# Fitting a nanobody to a surface of strands and loops

The nanobody covered a largely hydrophobic patch on a bacterial nucleotide modification associated domain-containing protein. Strands supplied leucine, methionine and alanine, helices added tryptophans, and the loops mixed prolines and leucines with charged side chains.

Target sequence: MKNETQNAPHSPAVAVLCVRDDSIYKSMPECDCYDAARDARSYRGSLPVVAHPPCRLWGNLYKFARAENPDAERALGVWCAGRVQALGGVLEHPAGSKLWPAAGLPYPGERDEFGGWTLAMPQYWLGHLAEKATWFYIVGIGPRDLPPVDLVLGEPSHVVGNAHGKRRADPTYKPTITKSAREATPPRLARWLVDLARQCRKGGEA

Starting nanobody: DVQLQASGGGSVQAGGSLRLSCVASQNIIYIPVMGWYRQVPGSQRERVALIAFKSTKYAGSVEGRFTISRDNAKNSIYLQMNNLKPEDSAVYYCRAVDNRSYWGQGTQVTVSS

Here is the predicted structure of the unmutated complex.
């Protein structure tokens, strides 16, 4: 084969931190994935980052969350924010996450010393079954330069919370999303986050 | 909360033009989706035009005649409406959307034959 480099596996372009074992990112050749077996804190490369640190210890009900090692799990969230600040990329968490004050991250409408900023939008727009209000902390690319995306702007088919007040016969009824589906990153969102992170500059401007 | 103030409505003959403006109380560079909707009494609000990051979308009935634009320095979006038809008569609303939806007050557009 005269042109072997054209058929070689692509080198990773993005490190994806704190992914699930069944993550959609593992099917994407440009992603270097760090799951539970490959600790996110072992990432020593220079690629921009997509980070999904665990969120259960950062919500309003954090005192009821159960984690095997809570201090390490909290430290992982702060560590991921640091990787985004250093290398560029995006950190995804629920809107209102207490990781923001803990790591000094800018609220929507603000900028930090790294040129970082927070985009507030629901994951439903990028294919999630429920609204799932989300904050995306972004370093290395500004709001005007976000990659294009075809947004889904109707009403979601499912709700995140408890739907006990409505019966199936109610015309406004929507089934509750399963925990697994709620936590899965939709393919459209995953694609968009990877594209976004690839455009982020290491230590760069916004 | 984002507060939106729409303006620029009025009466015009068919074939004429109007430009609607919508000014926001916050810096719109951080608002992922903004757009224009319209409503005729007794009907649901219908989406007319959206601007989302670098992308625009239009209702089929206005495509090629209407143009949505953003001016970040003035914290505003606009709807340039050309070749207006009587069926474009409606109250026009601007909208900003992030994790919440924010609506402006309506501005009336009336197109006479």
């Amino acid at each position: 084969m005269k042109n072997e480099t054209q058929n070689a596996p692509h080198s990773p372009a993005v490190a994806v931190l704190c992914v699930r074992d069944d993550s959609i990112y593992k099917s994407m050749p440009e992603c270097d994935c760090y799951d539970a077996a490959r600790d996110a804190r072992s990432y020593r490369g220079s690629l921009p980052v997509v980070a999904h640190p665990p969120c259960r210890l950062w919500g309003n009900l954090y005192k009821f969350a159960r984690a095997e090692n809570p201090d390490a799990e909290r430290a992982l969230g702060v560590w991921c924010a640091g990787r985004v600040q250093a290398l560029g990329g995006v950190l995804e968490h629920p809107a209102g996450s207490k990781l923001w004050p803990a790591a000094g991250l800018p609220y929507p409408g603000e900028r930090d010393e790294f040129g970082g900023w927070t985009l507030a939008m629901p994951q439903y727009w990028l294919g999630h079954l429920a609204e799932k209000a989300t904050w995306f902390y972004i370093v290395g690319i500004g709001p005007r330069d976000l990659p294009p995306v075809d947004l889904v702007l109707g009403e979601p088919s499912h709700v995140v919370g408890n739907a006990h007040g409505k019966r199936r016969a109610d015309p406004t009824y929507k089934p509750t999303i399963t925990k697994s589906a709620r936590e899965a990153t939709p393919p459209r969102l995953a694609r968009w986050l990877v594209d976004l992170a690839r455009q982020c500059r290491k230590g760069g401007e916004a | 909360d984002v507060q939106l103030q729409a303006s620029g409505g009025g009466s015009v003959q068919a074939g004429g033009s109007l430009r609607l403006s919508c000014v926001a109380s916050q810096n719109i560079i951080y608002i992922p989706v903004m757009g224009w909707y319209r409503q005729v009494p007794g009907s649901q609000r219908e989406r007319v035009a959206l601007i989302a990051f670098k992308s625009t979308k239009y209702a089929g009935s206005v495509e090629g005649r209407f143009t949505i634009s953003r001016d970040n320095a003035k914290n505003s979006i606009y709807l340039q409406m050309n070749n207006l038809k009587p069926e474009d008569s409606a109250v026009y609303y601007c909208r900003a959307v992030d994790n919440r939806s924010y609506w402006g007050q309506g501005t009336q557009v009336t197109v006479s034959s």

Numbering is sequential along each chain and follows no antibody scheme. All structures and binding effects here were computed, and would need confirming by experiment. Each variant was built on the best design so far, called the template.

## CDR1 and CDR3 against the strands

Predicted affinity for the target after Pro32→Arg/Ser55→Thr was greatly reduced. In CDR1, Pro32 had rested against target Leu119, Met121 and Trp125, while Ser55 in CDR2 only grazed target Pro148 and Val149. The variant could not be placed reliably. A charged arginine plausibly suited that greasy patch poorly, although it was not tested alone.

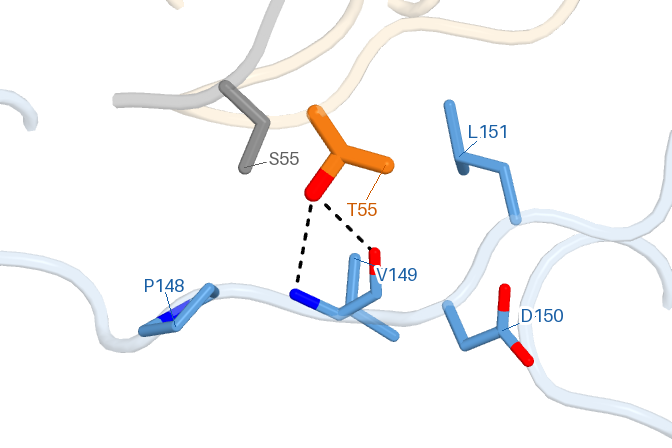
Ser55→Thr, with the old side chain in gray, the new one in orange, and target Pro148, Val149, Asp150 and Leu151 in blue. These views use one predicted model apiece and draw its polar contacts as dashes; a bond that most other predictions lack is treated as absent in the text.

The computed effect of Tyr30→Asn/Asn99→Ile on binding, judged against the template, was a large reduction. Binder Tyr30 had lain against target Gly109, Trp117 and Pro143 and hydrogen-bonded to Arg111. In CDR3, Asn99 had touched target Ala120, Met121 and Ala133 and hydrogen-bonded to the Thr134 backbone. No dependable complex emerged, perhaps because asparagine lacks a ring's broad surface and isoleucine's side chain cannot hydrogen-bond.

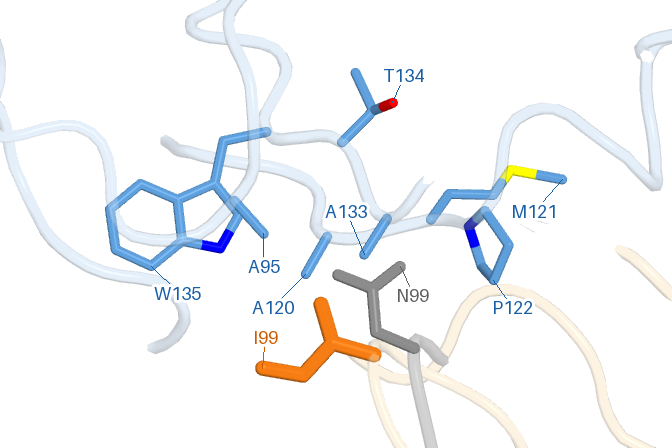
Asn99→Ile beside target Ala120, Met121, Ala133 and Thr134.

## CDR2 along the proline-rich loop

For Tyr30→Leu/Leu50→Phe/Phe53→Glu/Lys54→Ala, the model expected binding to fall steeply. Binder Phe53 had nestled among target Leu119, Leu146 and Val149, Leu50 had met target Leu153, and Lys54 had hardly engaged. The new arrangement was uncertain. Putting a carboxylate among hydrophobic residues was one likely cost, and removing the Tyr30 ring another.

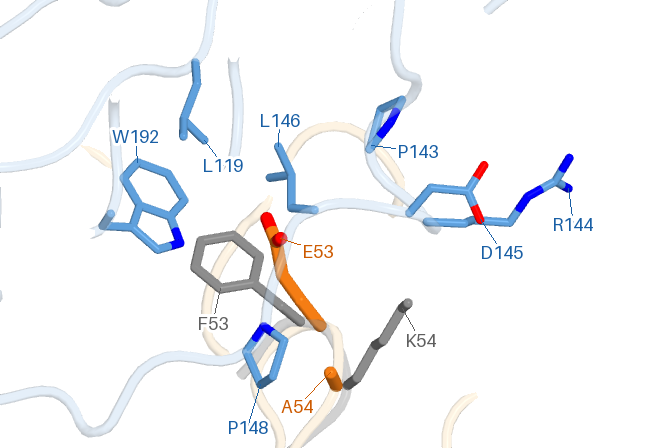
Phe53→Glu/Lys54→Ala laid onto the template's pose, near target Leu119, Arg144, Leu146 and Trp192.

Benchmarked against the template, the Phe53→Leu/Lys57→Tyr variant ranked higher for predicted binding. Leu53 traded the phenylalanine's partners for target Leu151. Tyr57 only brushed the loop where lysine had formed a salt bridge with target Asp150, and binder Leu50 eased away from target Leu153. These contacts, mostly losses, did not explain the gain. The variant became the template.

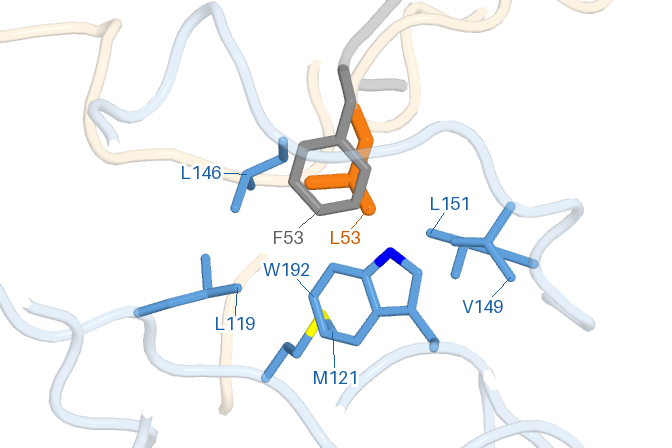
Phe53→Leu among target Leu119, Leu146, Val149 and Leu151.

Against the target, the Leu50→Phe/Leu53→Trp variant was predicted to perform far worse than the template. Leu50 had skimmed target Leu153, and Leu53 had leaned on target Leu151. Two larger rings may have been hard to accommodate in this sequence background, but there was no trustworthy structure to check.

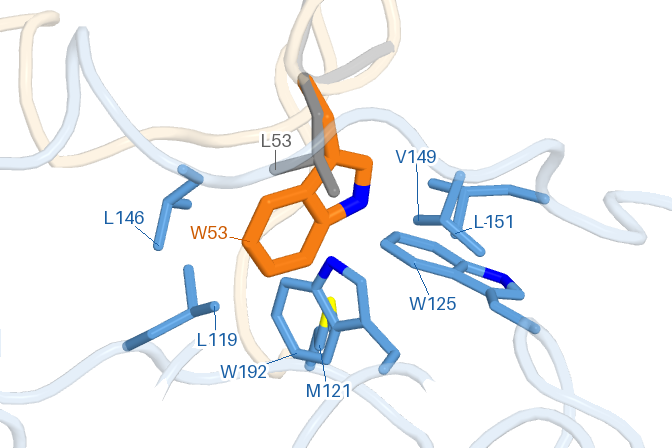
Leu53→Trp laid onto the template's pose, near target Met121, Leu146, Leu151 and Trp192.

## The strands and their neighboring loops

Ile29→Phe/Asn99→Thr was expected to render the binder much less potent at binding than the template. Phe29 kept isoleucine's contact with target Pro143 and added Arg144. Thr99 retained asparagine's packing partners and reached target Ala95, but lost the hydrogen bond to the Thr134 backbone. The extra packing may have been poor compensation for that bond.

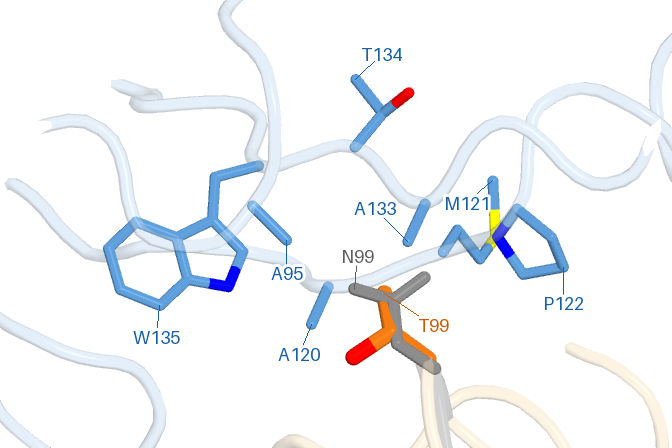
Asn99→Thr beside target Ala95, Ala120, Ala133 and Thr134.

Modelled affinity after Leu50→Phe/Leu53→Trp/Tyr57→Lys/Val97→Ala improved, and all four mutations were carried forward. Phe50 settled against target Leu153, and Trp53 spread across target Met121, Leu146, Val149 and Trp192, a hydrophobic pocket suited to a broad indole. Lys57 restored the salt bridge to target Asp150, while Ala97 kept valine's contact with target Trp125. Binder Ile29 also gained target Arg144, and binder Val33 gained target Leu153.

The same two aromatic mutations had fared badly on their own. The difference therefore lay with Lys57, Ala97 or both, showing how strongly a mutation's value could depend on its background.

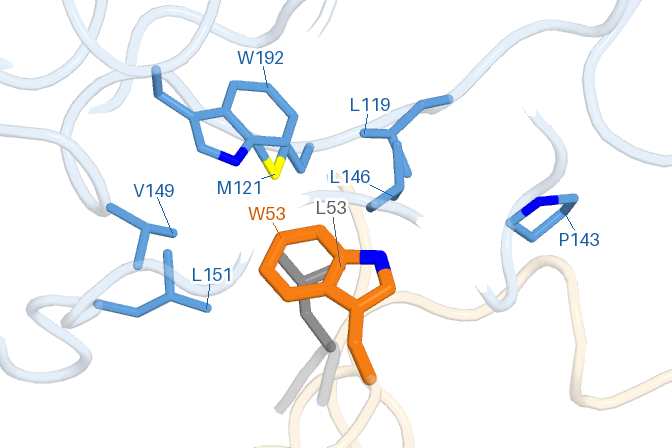
Leu53→Trp among target Met121, Leu146, Val149 and Trp192.

The predicted effect of Ser55→Val/Lys57→Tyr/Ala97→Phe/Asn99→Met, judged against the new template, was a sharp reduction in binding. The mutations removed the side chains bonded to target Asp150 and Thr134, added bulk beside target Trp125 and altered a marginal contact with Pro148. With the binder's placement unresolved, no single cause stood out.

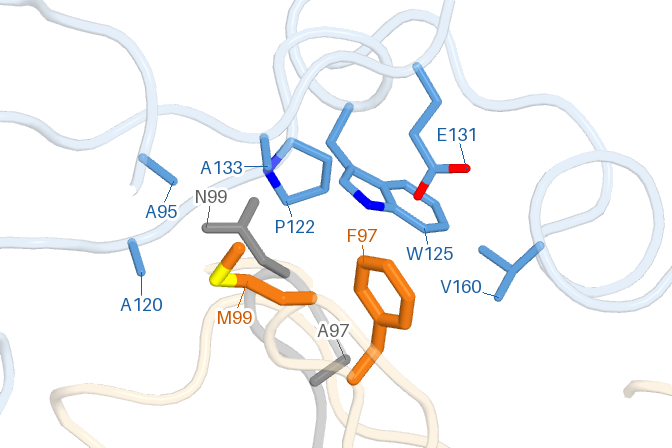
Ala97→Phe/Asn99→Met near target Ala120, Pro122, Trp125 and Ala133.

For Ile29→Gln/Pro32→Ile, the model expected binding to drop substantially. Ile29 had contacted target Pro143 and Arg144, and Pro32 the patch around target Met121, but the variant found no convincing position. Since isoleucine is also hydrophobic, proline's compact, rigid ring may have mattered, though the polar Gln29 could equally have been responsible.

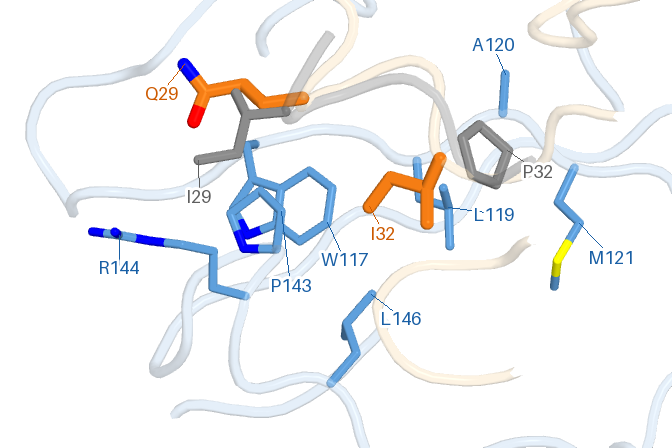
Ile29→Gln/Pro32→Ile near target Leu119, Met121, Pro143 and Arg144.

Benchmarked against the template, Asp98→Trp/Asn99→Ile ranked far lower for computed binding. Both CDR3 residues left target Ala120 for Pro108, and the bond to target Thr134 vanished. Binder Pro32 and Val33 lost target Trp125 and Leu153, respectively. New CDR2 contacts with target Val149 and Leu151 apparently could not make up for CDR3 leaving the strands.

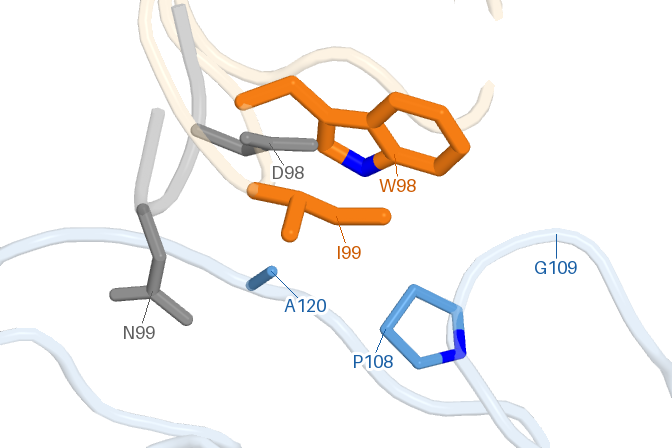
Asp98→Trp/Asn99→Ile near target Pro108, Gly109 and Ala120, with the old binder laid onto the new pose.

Against the target, the Ala97→Ile/Asp98→Tyr variant performed much worse than the template in the prediction. Ile97 kept target Trp125 and added Pro122, while Tyr98 left target Ala120 and hydrogen-bonded to the Pro108 backbone. The binder shifted, making some new contacts but separating its Pro32, Val33 and Trp53 from target Trp125, Leu153 and Met121, respectively. A bulkier CDR3 seemed to disturb the fit of the other loops.

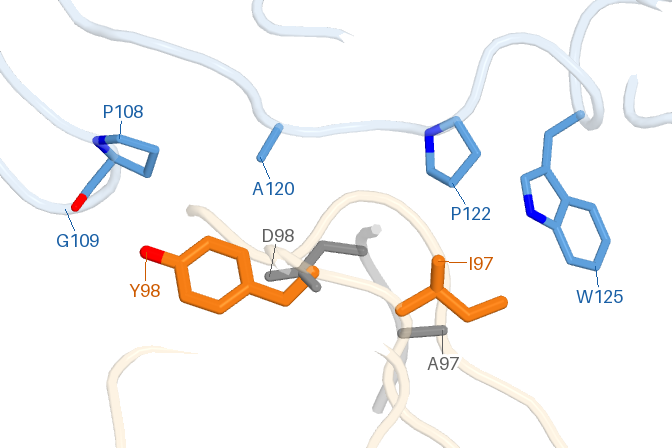
Ala97→Ile/Asp98→Tyr near target Pro108, Ala120, Pro122 and Trp125.

## CDR1 at the hydrophobic patch

Pro32→Tyr/Lys57→Arg was predicted to leave the binder far less potent at binding than the template. Arginine preserved the charge that had paired with target Asp150, whereas tyrosine brought a much larger ring to proline's seat on target Leu119, Met121 and Trp125. Crowding there was plausible, but the complex was too uncertain to show it.

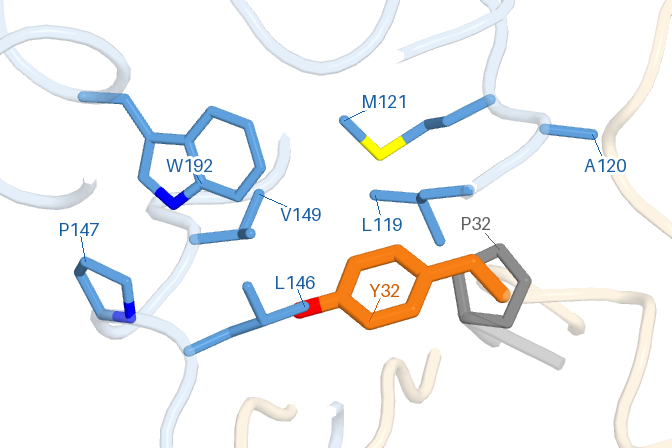
Pro32→Tyr near target Leu119, Met121, Leu146 and Trp192.

Computed affinity after Pro32→Gly/Val33→Thr was strongly reduced. Gly32 exchanged proline's hydrophobic packing for a backbone-to-backbone hydrogen bond with target Ala120, and Thr33 kept target Trp125 but lost Leu153. The binder moved, its framework Arg47 forming a salt bridge with target Glu131 as CDR3 let go of Ala120. New polar bonds appeared a poor substitute for the original nonpolar fit.

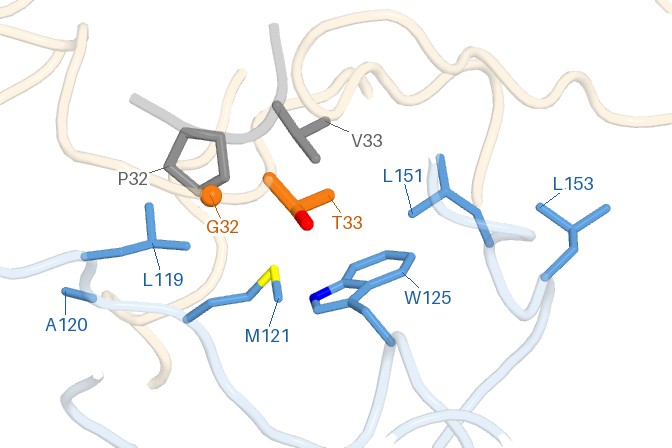
Pro32→Gly/Val33→Thr near target Ala120, Met121, Trp125 and Leu153.

## The CDR2 pocket and its surroundings

The modelled effect of Lys54→Ser/Ser55→Met on binding, judged against the template, was an improvement. Ser54 stayed peripheral, as the lysine had been. Where Ser55 had only grazed target Pro148, methionine lay along Pro148, Val149 and Leu151, a nonpolar stretch suited to its flexible chain. Binder Trp53 gained a hydrogen bond to the backbone of target Leu146, although the salt bridge to target Asp150 was lost. Closer packing probably helped, but the two mutations were not separated. Both entered the template.

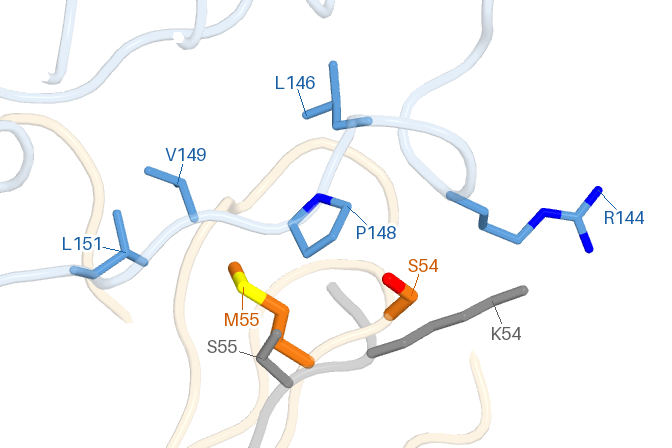
Lys54→Ser/Ser55→Met beside target Arg144, Leu146, Pro148, Val149 and Leu151.

For Pro32→Phe/Ala52→Phe/Asp98→Val/Asn99→Ser, the model expected binding to fall a long way. Large rings replaced the proline on the hydrophobic patch and an alanine just reaching target Leu151, while CDR3 lost the side chains that had engaged target Ala120 and Thr134. No credible binding geometry emerged to distinguish their effects.

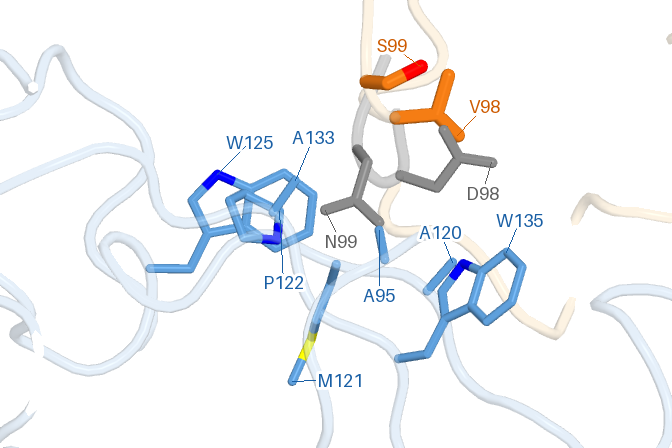
Asp98→Val/Asn99→Ser laid onto the template's pose, near target Ala120, Met121 and Ala133.

Benchmarked against the template, Tyr30→Phe/Trp53→Tyr ranked much lower for predicted binding. Phe30 kept tyrosine's packing but, lacking the hydroxyl, lost the hydrogen bond to target Arg111. Trp53 had touched target Met121, Arg144, Leu146, Leu151 and Trp192 and hydrogen-bonded to the backbone of Leu146 and Pro147. Tyr53 met target Leu119, Pro143 and Leu146 without those bonds. Either seemingly conservative change could have been costly, even though the salt bridge to target Asp150 returned.

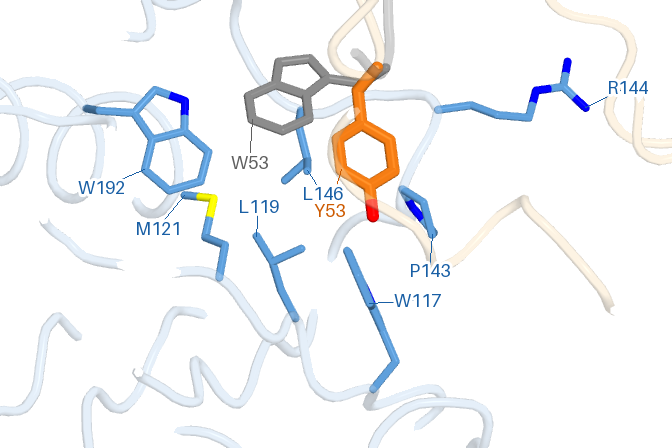
Trp53→Tyr among target Leu119, Met121, Pro143, Leu146 and Trp192.

Against the target, the Tyr30→Ser/Ser54→Ala variant was computed to perform far worse than the template. Its position could not be established. Ser54 had scarcely met target Arg144 and Leu146, so the likelier cause was losing the tyrosine, whose span from target Trp117 to Arg111 a serine would struggle to cover.

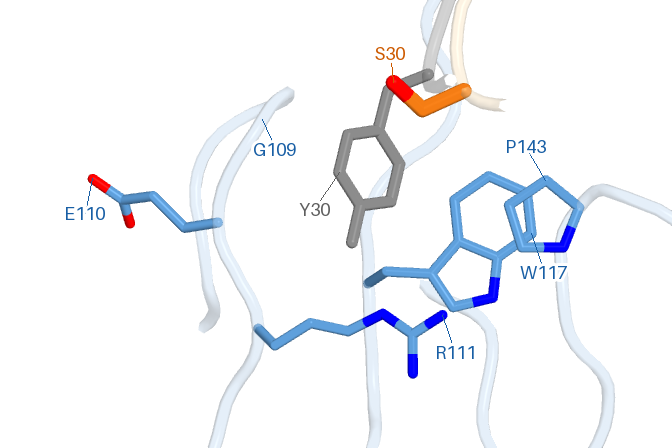
Tyr30→Ser near target Gly109, Arg111, Trp117 and Pro143.

## The whole interface

The best design carried Leu50→Phe/Phe53→Trp/Lys54→Ser/Ser55→Met/Val97→Ala. It was predicted to bind far better than the starting nanobody, through a confidently modelled interface.

Final sequence: DVQLQASGGGSVQAGGSLRLSCVASQNIIYIPVMGWYRQVPGSQRERVAFIAWSMTKYAGSVEGRFTISRDNAKNSIYLQMNNLKPEDSAVYYCRAADNRSYWGQGTQVTVSS

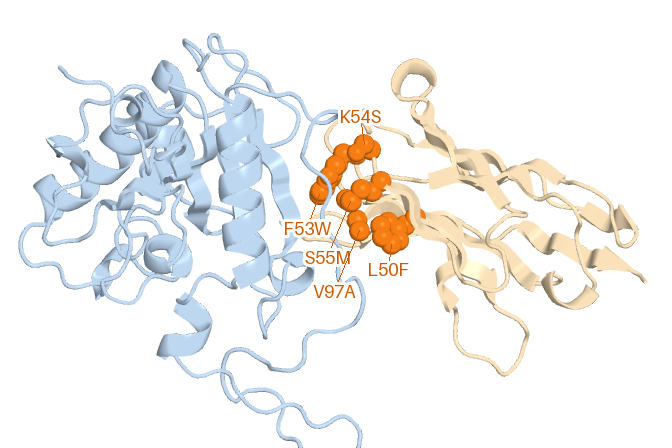
The final complex, with the target in pale blue, the binder in pale orange and side chains that differ from the start as orange spheres.

The predictions favored keeping the binder's original anchors: Tyr30, with a ring for target Trp117 and a hydroxyl for Arg111; compact, nonpolar Pro32 and Val33 at target Trp125; and Asp98 and Asn99 on the strands, the latter hydrogen-bonded to target Thr134. Every variant that altered one of these fared much worse, although always with more than one mutation present.

In CDR2 they favored generous hydrophobic side chains: Phe50 on target Leu153, Trp53 in the pocket by target Leu146 and Trp192, and Met55 along the target loop from Pro148 to Leu151. The aromatic pair was favored only alongside binder Lys57 and a small Ala97, though the salt bridge to target Asp150 was absent from the best design. The predictions argued against putting charge into the hydrophobic sites, enlarging CDR3 side chains, or giving up the hydrogen bonds of binder Tyr30, Trp53 and Asn99.